The target is C-type lectin 1-like from Pomacea canaliculata.

Target sequence: MRMWISFCVLVVLALLERQSTHAGFTWREPLCRSIPLVGFGDTLHYWNRYGNSCYVYIYHTLEYQYAQRYCNKLNASIVEINDEKENADVSRYVQIMSDEHNDTWIGINRLSKHVWVFGTDRTPLTFYKWDDYEPNVCGSCVVFRKTDKWFVQVCEQSKTFVCEQPYVE

Starting minibinder sequence: NLYMSDEGIKKIVDIFMKNDLTPKQVDRILAKVLKEFIKHNDDPEEQEELKQIIQKIFDKFIEAQEEKYLKKQ

Predicted complex (target, then binder):
């Protein structure tokens, strides 16, 4: 309902305050807030921190190749999952952010039948989180769905995605 | 300087959570807040401060969503 959106906008504006420069210093946090907000239509796409990286979920869908180019323009790359902690954090983030019906690209590609690599430097993986019956023989790209598990997908499909860059203080 | 108290942020996040707004809906709302503010304020420092405030609101909303998610597990 558009009346809800207008009400919430007015509430946020009403709670804004002004004060001297000295009083504003106390809420500075070393967060991804120093990275510009990503604009796309009527949304801003906020960066979020987990561990030593900043992540942004992109609501728009693109084929893998174009999703990677989009992340590269942000000085980032499609998210590369290195360990169980990162997989848990990022998959939870994706599950919160995504529509129920969208798969989400992660930065893992098939180099050969049984060899999977990171998309940026093509180094082989040492951590895997395949779902049951994965990896499927058809497809060279990888998605999250509804869980923390990985699924193979055809790279020319259009999916949402997460960009990642290192957190820098 | 433009700011919002922690209590104000919590009130807004509580409204978002009670009404079951999705992250995309909250993003859209905060984008409109920024758009409406910029219409009437051309101070780049205050515009940047608002961007930081809406980022913090979104961060707290995602924290609340994560807390809710973990309780369902």
């Amino acid at each position: 309902m558009r009346m809800w959106i207008s009400f919430c906008v007015l509430v946020v504006l009403a709670l804004l305050e002004r004060q001297s420069t000295h009083a504003g210093f106390t809420w500075r946090e070393p967060l991804c807030r120093s990275i510009p907000l990503v604009g796309f239509g009527d949304t801003l796409h906020y960066w979020n921190r987990y561990g030593n990286s900043c992540y942004v979920y992109i609501y728009h869908t693109l084929e893998y190749q174009y999703a990677q180019r989009y992340c590269n323009k942000l000085n980032a790359s499609i998210v590369e999952i290195n360990d169980e902690k990162e997989n848990a954090d990022v998959s939870r983030y994706v599950q919160i952010m995504s529509d129920e019906h969208n798969d989400t690209w992660i930065g893992i590609n098939r180099l050969s039948k049984h060899v999977w690599v990171f998309g940026t430097d093509r180094t082989p993986l040492t951590f895997y989180k395949w779902d049951d019956y994965e990896p499927n023989v058809c497809g060279s790209c990888v998605v999250f769905r509804k869980t923390d598990k990985w699924f193979v997908q055809v790279c020319e499909q259009s999916k949402t995605f997460v960009c990642e860059q290192p957190y820098v203080e | 300087n433009l700011y919002m108290s922690d209590e104000g942020i919590k009130k807004i996040v509580d409204i978002f959570m009670k009404n079951d707004l999705t992250p995309k809906q909250v993003d859209r709302i905060l984008a409109k807040v920024l758009k409406e503010f910029i219409k009437h304020n051309d101070d780049p420092e205050e515009q940047e401060e608002l961007k930081q405030i809406i980022q913090k609101i979104f961060d707290k909303f995602i924290e609340a969503q994560e807390e809710k998610y973990l309780k369902k597990q």

All structures and binding outcomes here are computer predictions, not measurements.

## Design 1: Y3W

Is predicted binding impaired by Y3W, in the binder's N-terminal strand?

Prediction: No, it is preserved. Tryptophan gives up tyrosine's side-chain hydrogen bond to target E17 and its contact with R18, but keeps the backbone pairing with E17 and still lies against E17 and Q19. The pairing may matter more than the choice of ring. The starting design remains the baseline.

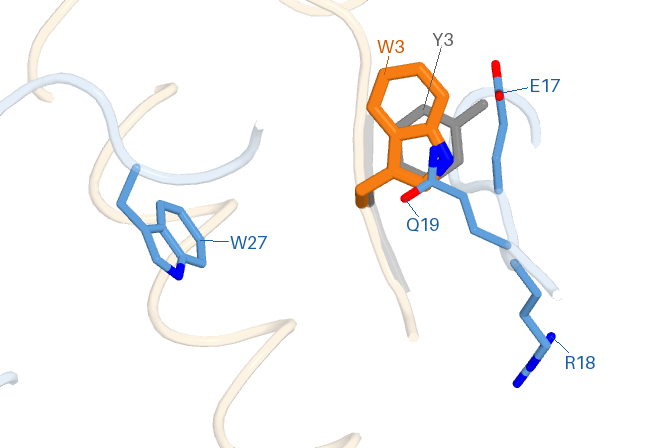
Y3W, with the old side chain in gray, the new one in orange, and target E17, R18, Q19 and W27 in blue. Each close-up shows one of several predicted models, with close polar atoms joined by dashes; only those that persist from model to model count as bonds in the text.

## Design 2: N19L

Is N19L, in the binder's first helix, expected to be deleterious to binding?

Prediction: No, it is neutral. Asparagine rests against target W4, whereas leucine only grazes W4 and C8. Extra hydrophobicity seems to offer little without a close fit, and N19 stays.

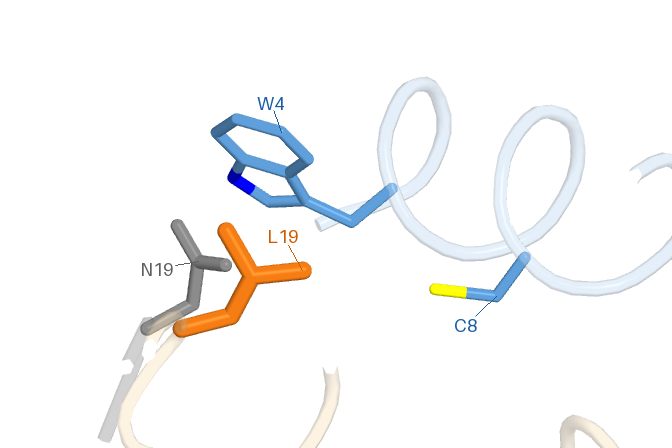
N19L beside target W4 and C8.

## Design 3: D59A

What would you expect D59A, in the binder's third helix, to do to binding strength?

Prediction: Probably nothing. The salt bridge to target R33 disappears, and alanine hardly reaches target N48. New contacts from binder Q52 to target R33, and from binder I54 and Q55 to target L37, may compensate. The baseline is unchanged.

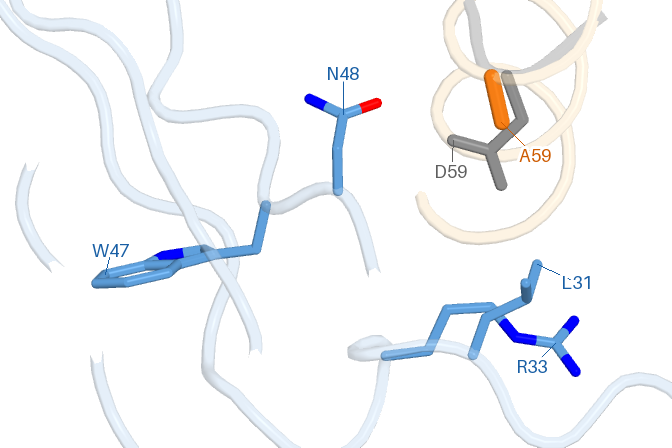
D59A with target L31, R33, W47 and N48.

## Design 4: Y69K

Is modelled binding tighter or looser after Y69K, near the end of the third helix?

Prediction: Looser. Tyrosine lies against target R92, Q95 and I96 and hydrogen-bonds to Q95, while lysine keeps only some packing with Q95. Losing the broad ring is a likely cause, and a positive charge near R92 may add to the cost. Y69 stays.

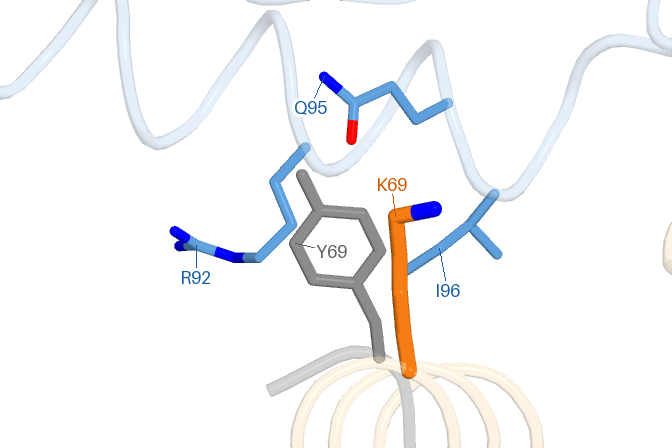
Y69K beside target R92, Q95 and I96.

## Design 5: D27N

With D27N, in the binder's second helix, would you expect the design to bind the target better or worse than the baseline?

Prediction: Better. Aspartate contacts target T43, L44, Y46 and Y59, with hydrogen bonds to Y59 and the backbone of L44 and H45. Asparagine keeps just the packing with T43 and L44 and the bond to L44, so the contacts do not explain the gain. One possibility is that a neutral amide is easier to bury than a charged carboxylate. D27N joins the baseline.

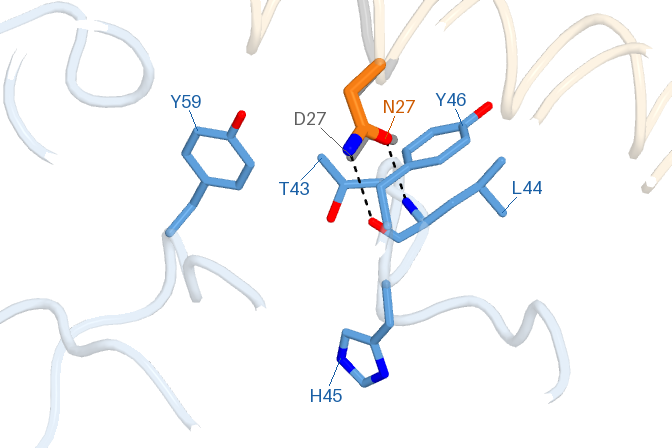
D27N among target T43, L44, H45, Y46 and Y59.

## Design 6: F58M

What is your verdict on F58M, in the third helix: tighter, looser or the same predicted binding?

Prediction: The same. Phenylalanine touches target Y46 and M97, while methionine reaches only Y46. A flexible hydrophobic side chain appears sufficient here, but it brings no advantage, so F58 remains.

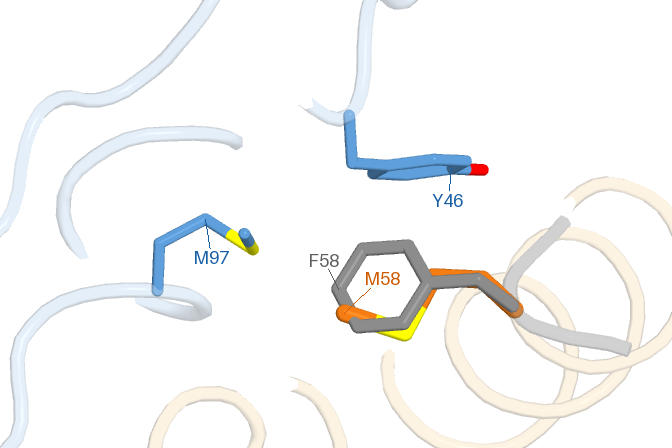
F58M with target Y46 and M97.

## Design 7: I62F

Does I62F, also in the third helix, impair computed binding?

Prediction: Not at all; it is enhanced. Isoleucine only brushes target N48 and M97, whereas phenylalanine settles against N48, Y93, I96 and M97. The larger ring probably fills space over a mostly hydrophobic patch, outweighing losses such as the hydrogen bond from binder E66 to target Y50. The baseline now carries D27N and I62F.

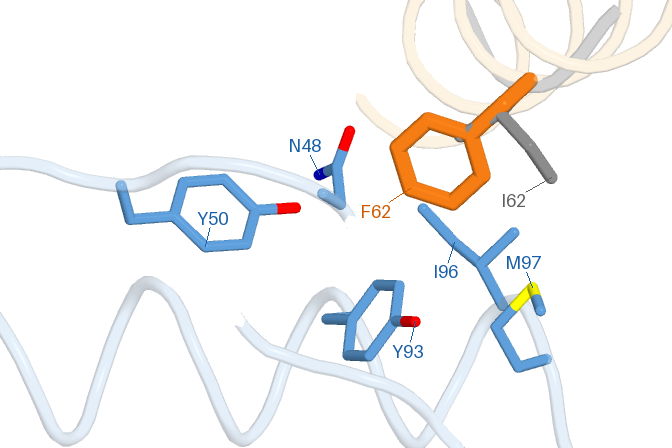
I62F among target N48, Y50, Y93, I96 and M97.

## Design 8: Y69I

Is Y69I, in the third helix, predicted to be deleterious to binding?

Prediction: Yes, severely. Isoleucine keeps contact with target I96 but loses R92 and Q95, including the hydrogen bond. Together with the lysine result, this suggests that neither a long polar chain nor a compact hydrophobic one can replace tyrosine's ring and hydroxyl. The mutation is dropped.

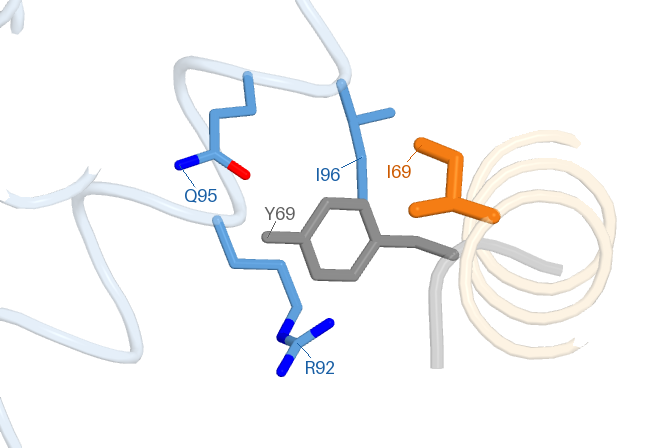
Y69I beside target R92, Q95 and I96.

## Design 9: Q25E

What effect on binding, if any, would you expect from Q25E in the second helix?

Prediction: It probably weakens it. Glutamine rests on target M1, which glutamate scarcely touches. Binder N27 and I54 also lose contact with target Y46, and binder L34 with target L44. Since the two side chains are similar in shape, the new charge is the likely cause. Q25 is kept.

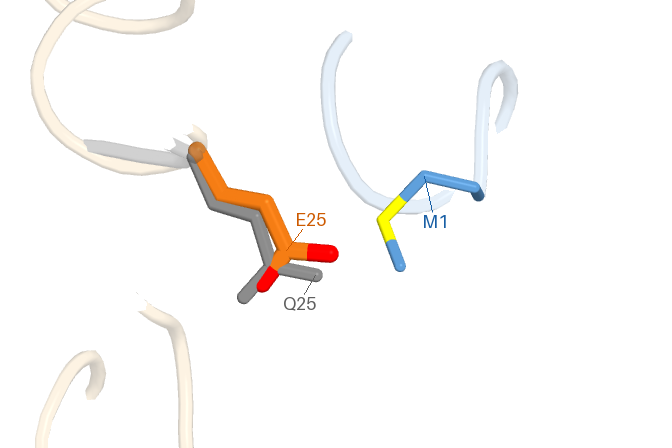
Q25E next to target M1.

## Design 10: L2E

Should we expect tighter or looser binding after L2E, in the N-terminal strand?

Prediction: Looser. Leucine sits against target L16 and R18. With glutamate, the binder shifts and the side chain merely skims target H22, A23, G24 and T26. The backbone bonds from binder N1 and Y3 to target Q19 and E17 are lost, suggesting that leucine's packing holds the strand in register. The baseline stands.

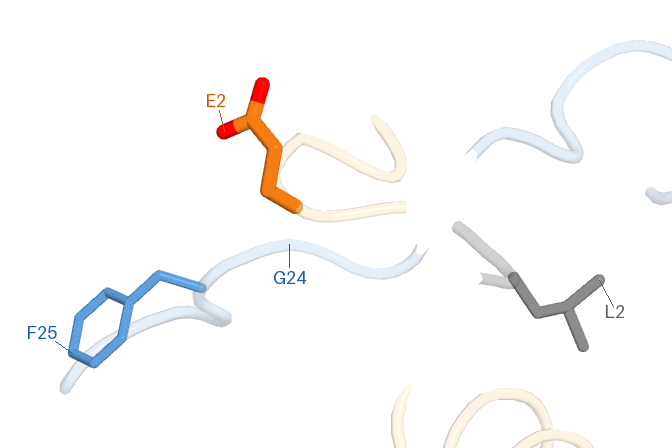
L2E near target G24 and F25, with the old binder superimposed on the new pose.

## Design 11: M4H

With M4H, in the loop after that strand, is the design predicted to bind better or worse than the baseline?

Prediction: Worse. Methionine lies on target L15 and L16, while histidine makes only glancing contact with target Q19. Again the binder moves and the strand pairing breaks. The more polar ring seems a poor partner for these leucines, and M4 stays.

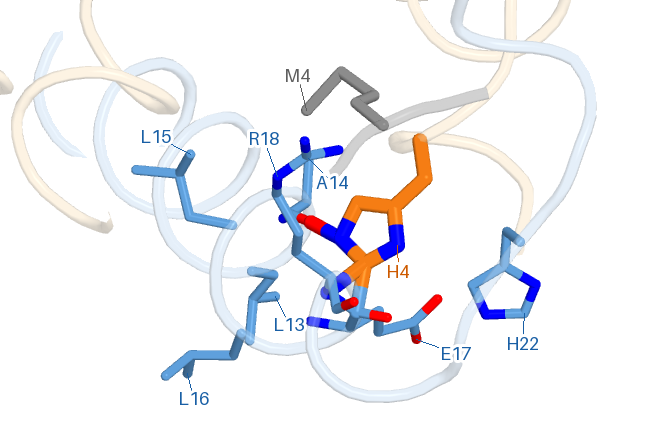
M4H with the target stretch from L13 to R18, and H22.

## Design 12: F62Y

How do you call F62Y, in the third helix: tighter, looser or unchanged modelled binding?

Prediction: Unchanged. Tyrosine preserves the packing with target Y93, I96 and M97, and trades contact with N48 for a hydrogen bond to Y50. The aromatic ring common to both residues probably supplies the benefit over isoleucine. The baseline keeps F62.

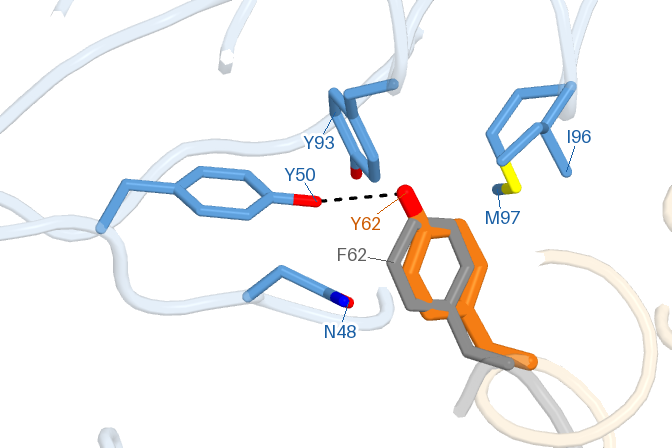
F62Y among target N48, Y50, Y93, I96 and M97.

## Design 13: F37L

Is predicted binding impaired by F37L, in the binder's second helix?

Prediction: No, it holds steady. Phenylalanine just grazes target R18, whereas leucine fits against target V12 and L13. Meanwhile, binder M4 loses target L16 and binder I12 trades target V12 for V11, so gains and losses may cancel. The mutation is not carried forward.

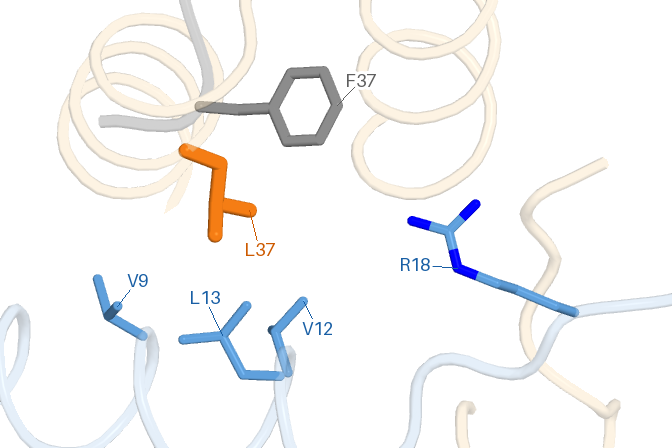
F37L with target V9, V12, L13 and R18.

## Design 14: P23R

Would you predict P23R, early in the second helix, to be deleterious to binding?

Prediction: Yes, and by a wide margin. Proline nestles against target I96 and M97. Arginine loses I96, although it contacts target Y59 and M97, hydrogen-bonds to the M97 backbone and forms a salt bridge with D99. Nearby, binder K24 loses its packing and backbone hydrogen bond with target Y59, and binder N27 loses target T43. The long side chain may disrupt a snug fit that its new polar bonds cannot replace. P23 remains.

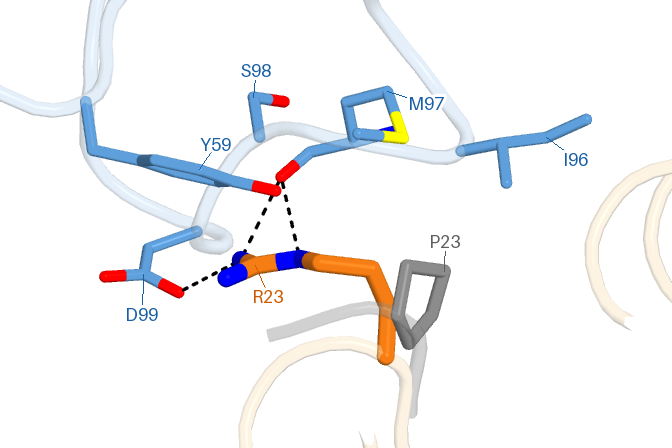
P23R among target Y59, I96, M97, S98 and D99.

## Design 15: F16Y

What do you expect F16Y, in the first helix, to do to binding strength?

Prediction: Probably nothing. Either ring rests on target C8, and the added hydroxyl finds no hydrogen-bond partner on the target. The baseline retains F16.

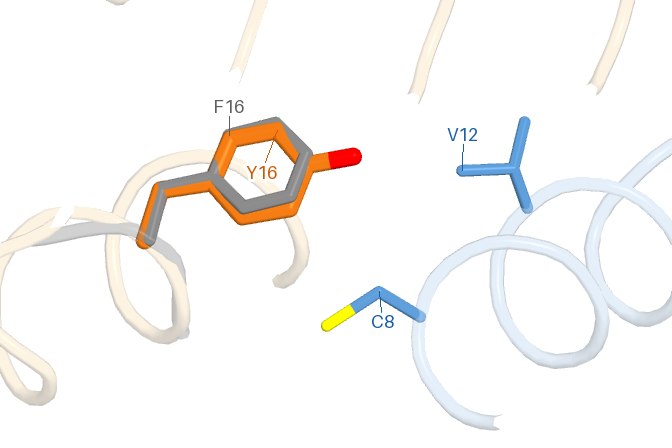
F16Y beside target C8 and V12.

## Design 16: L34F

Is computed binding tighter or looser after L34F, in the second helix?

Prediction: Looser. Leucine contacts target L44, but phenylalanine meets target L37 instead. Both side chains are hydrophobic, so shape is the likelier explanation: the ring may not fit where leucine does. L34 is kept.

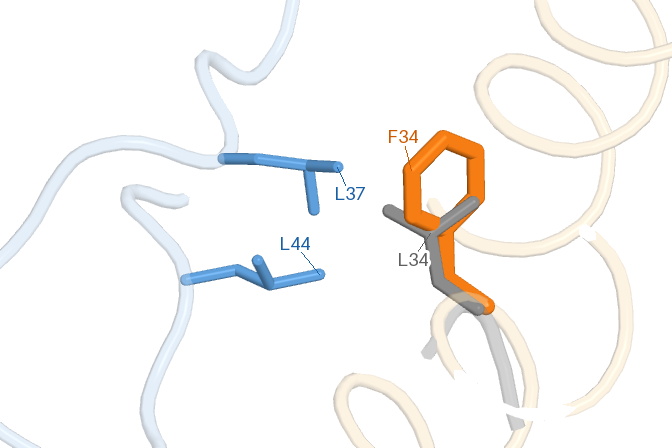
L34F with target L37 and L44.

## What the predictions favor

The best design combines D27N and I62F. It is predicted to bind far better than the starting design, with a confidently modelled interface.

Final sequence: NLYMSDEGIKKIVDIFMKNDLTPKQVNRILAKVLKEFIKHNDDPEEQEELKQIIQKIFDKFFEAQEEKYLKKQ

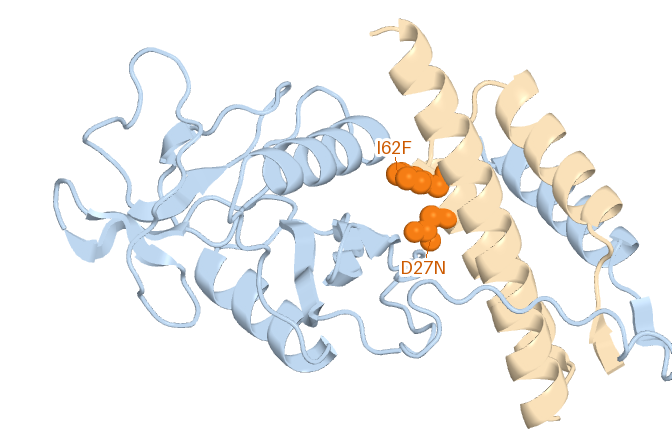
The final complex, with the target in pale blue, the binder in pale orange, and the mutated side chains N27 and F62 as orange spheres.

Against the target helix that runs from R92 to M97, the predictions favor an aromatic ring at binder position 62, either phenylalanine or tyrosine, along with tyrosine at 69 and compact proline at 23. Beside target T43 and L44, they favor neutral asparagine at binder position 27 and leucine at 34, while glutamine at 25 suits target M1. Hydrophobic binder residues L2 and M4 meet the target around L16 and appear to secure the strand's backbone pairing.

The substitutions tried at binder positions 3, 16, 19, 37, 58 and 59 make little predicted difference, even when a salt bridge is lost. The predictions argue against acidic side chains at 2, 25 and 27, histidine at 4, bulky replacements such as arginine at 23 or phenylalanine at 34, and exchanging Y69 for lysine or isoleucine.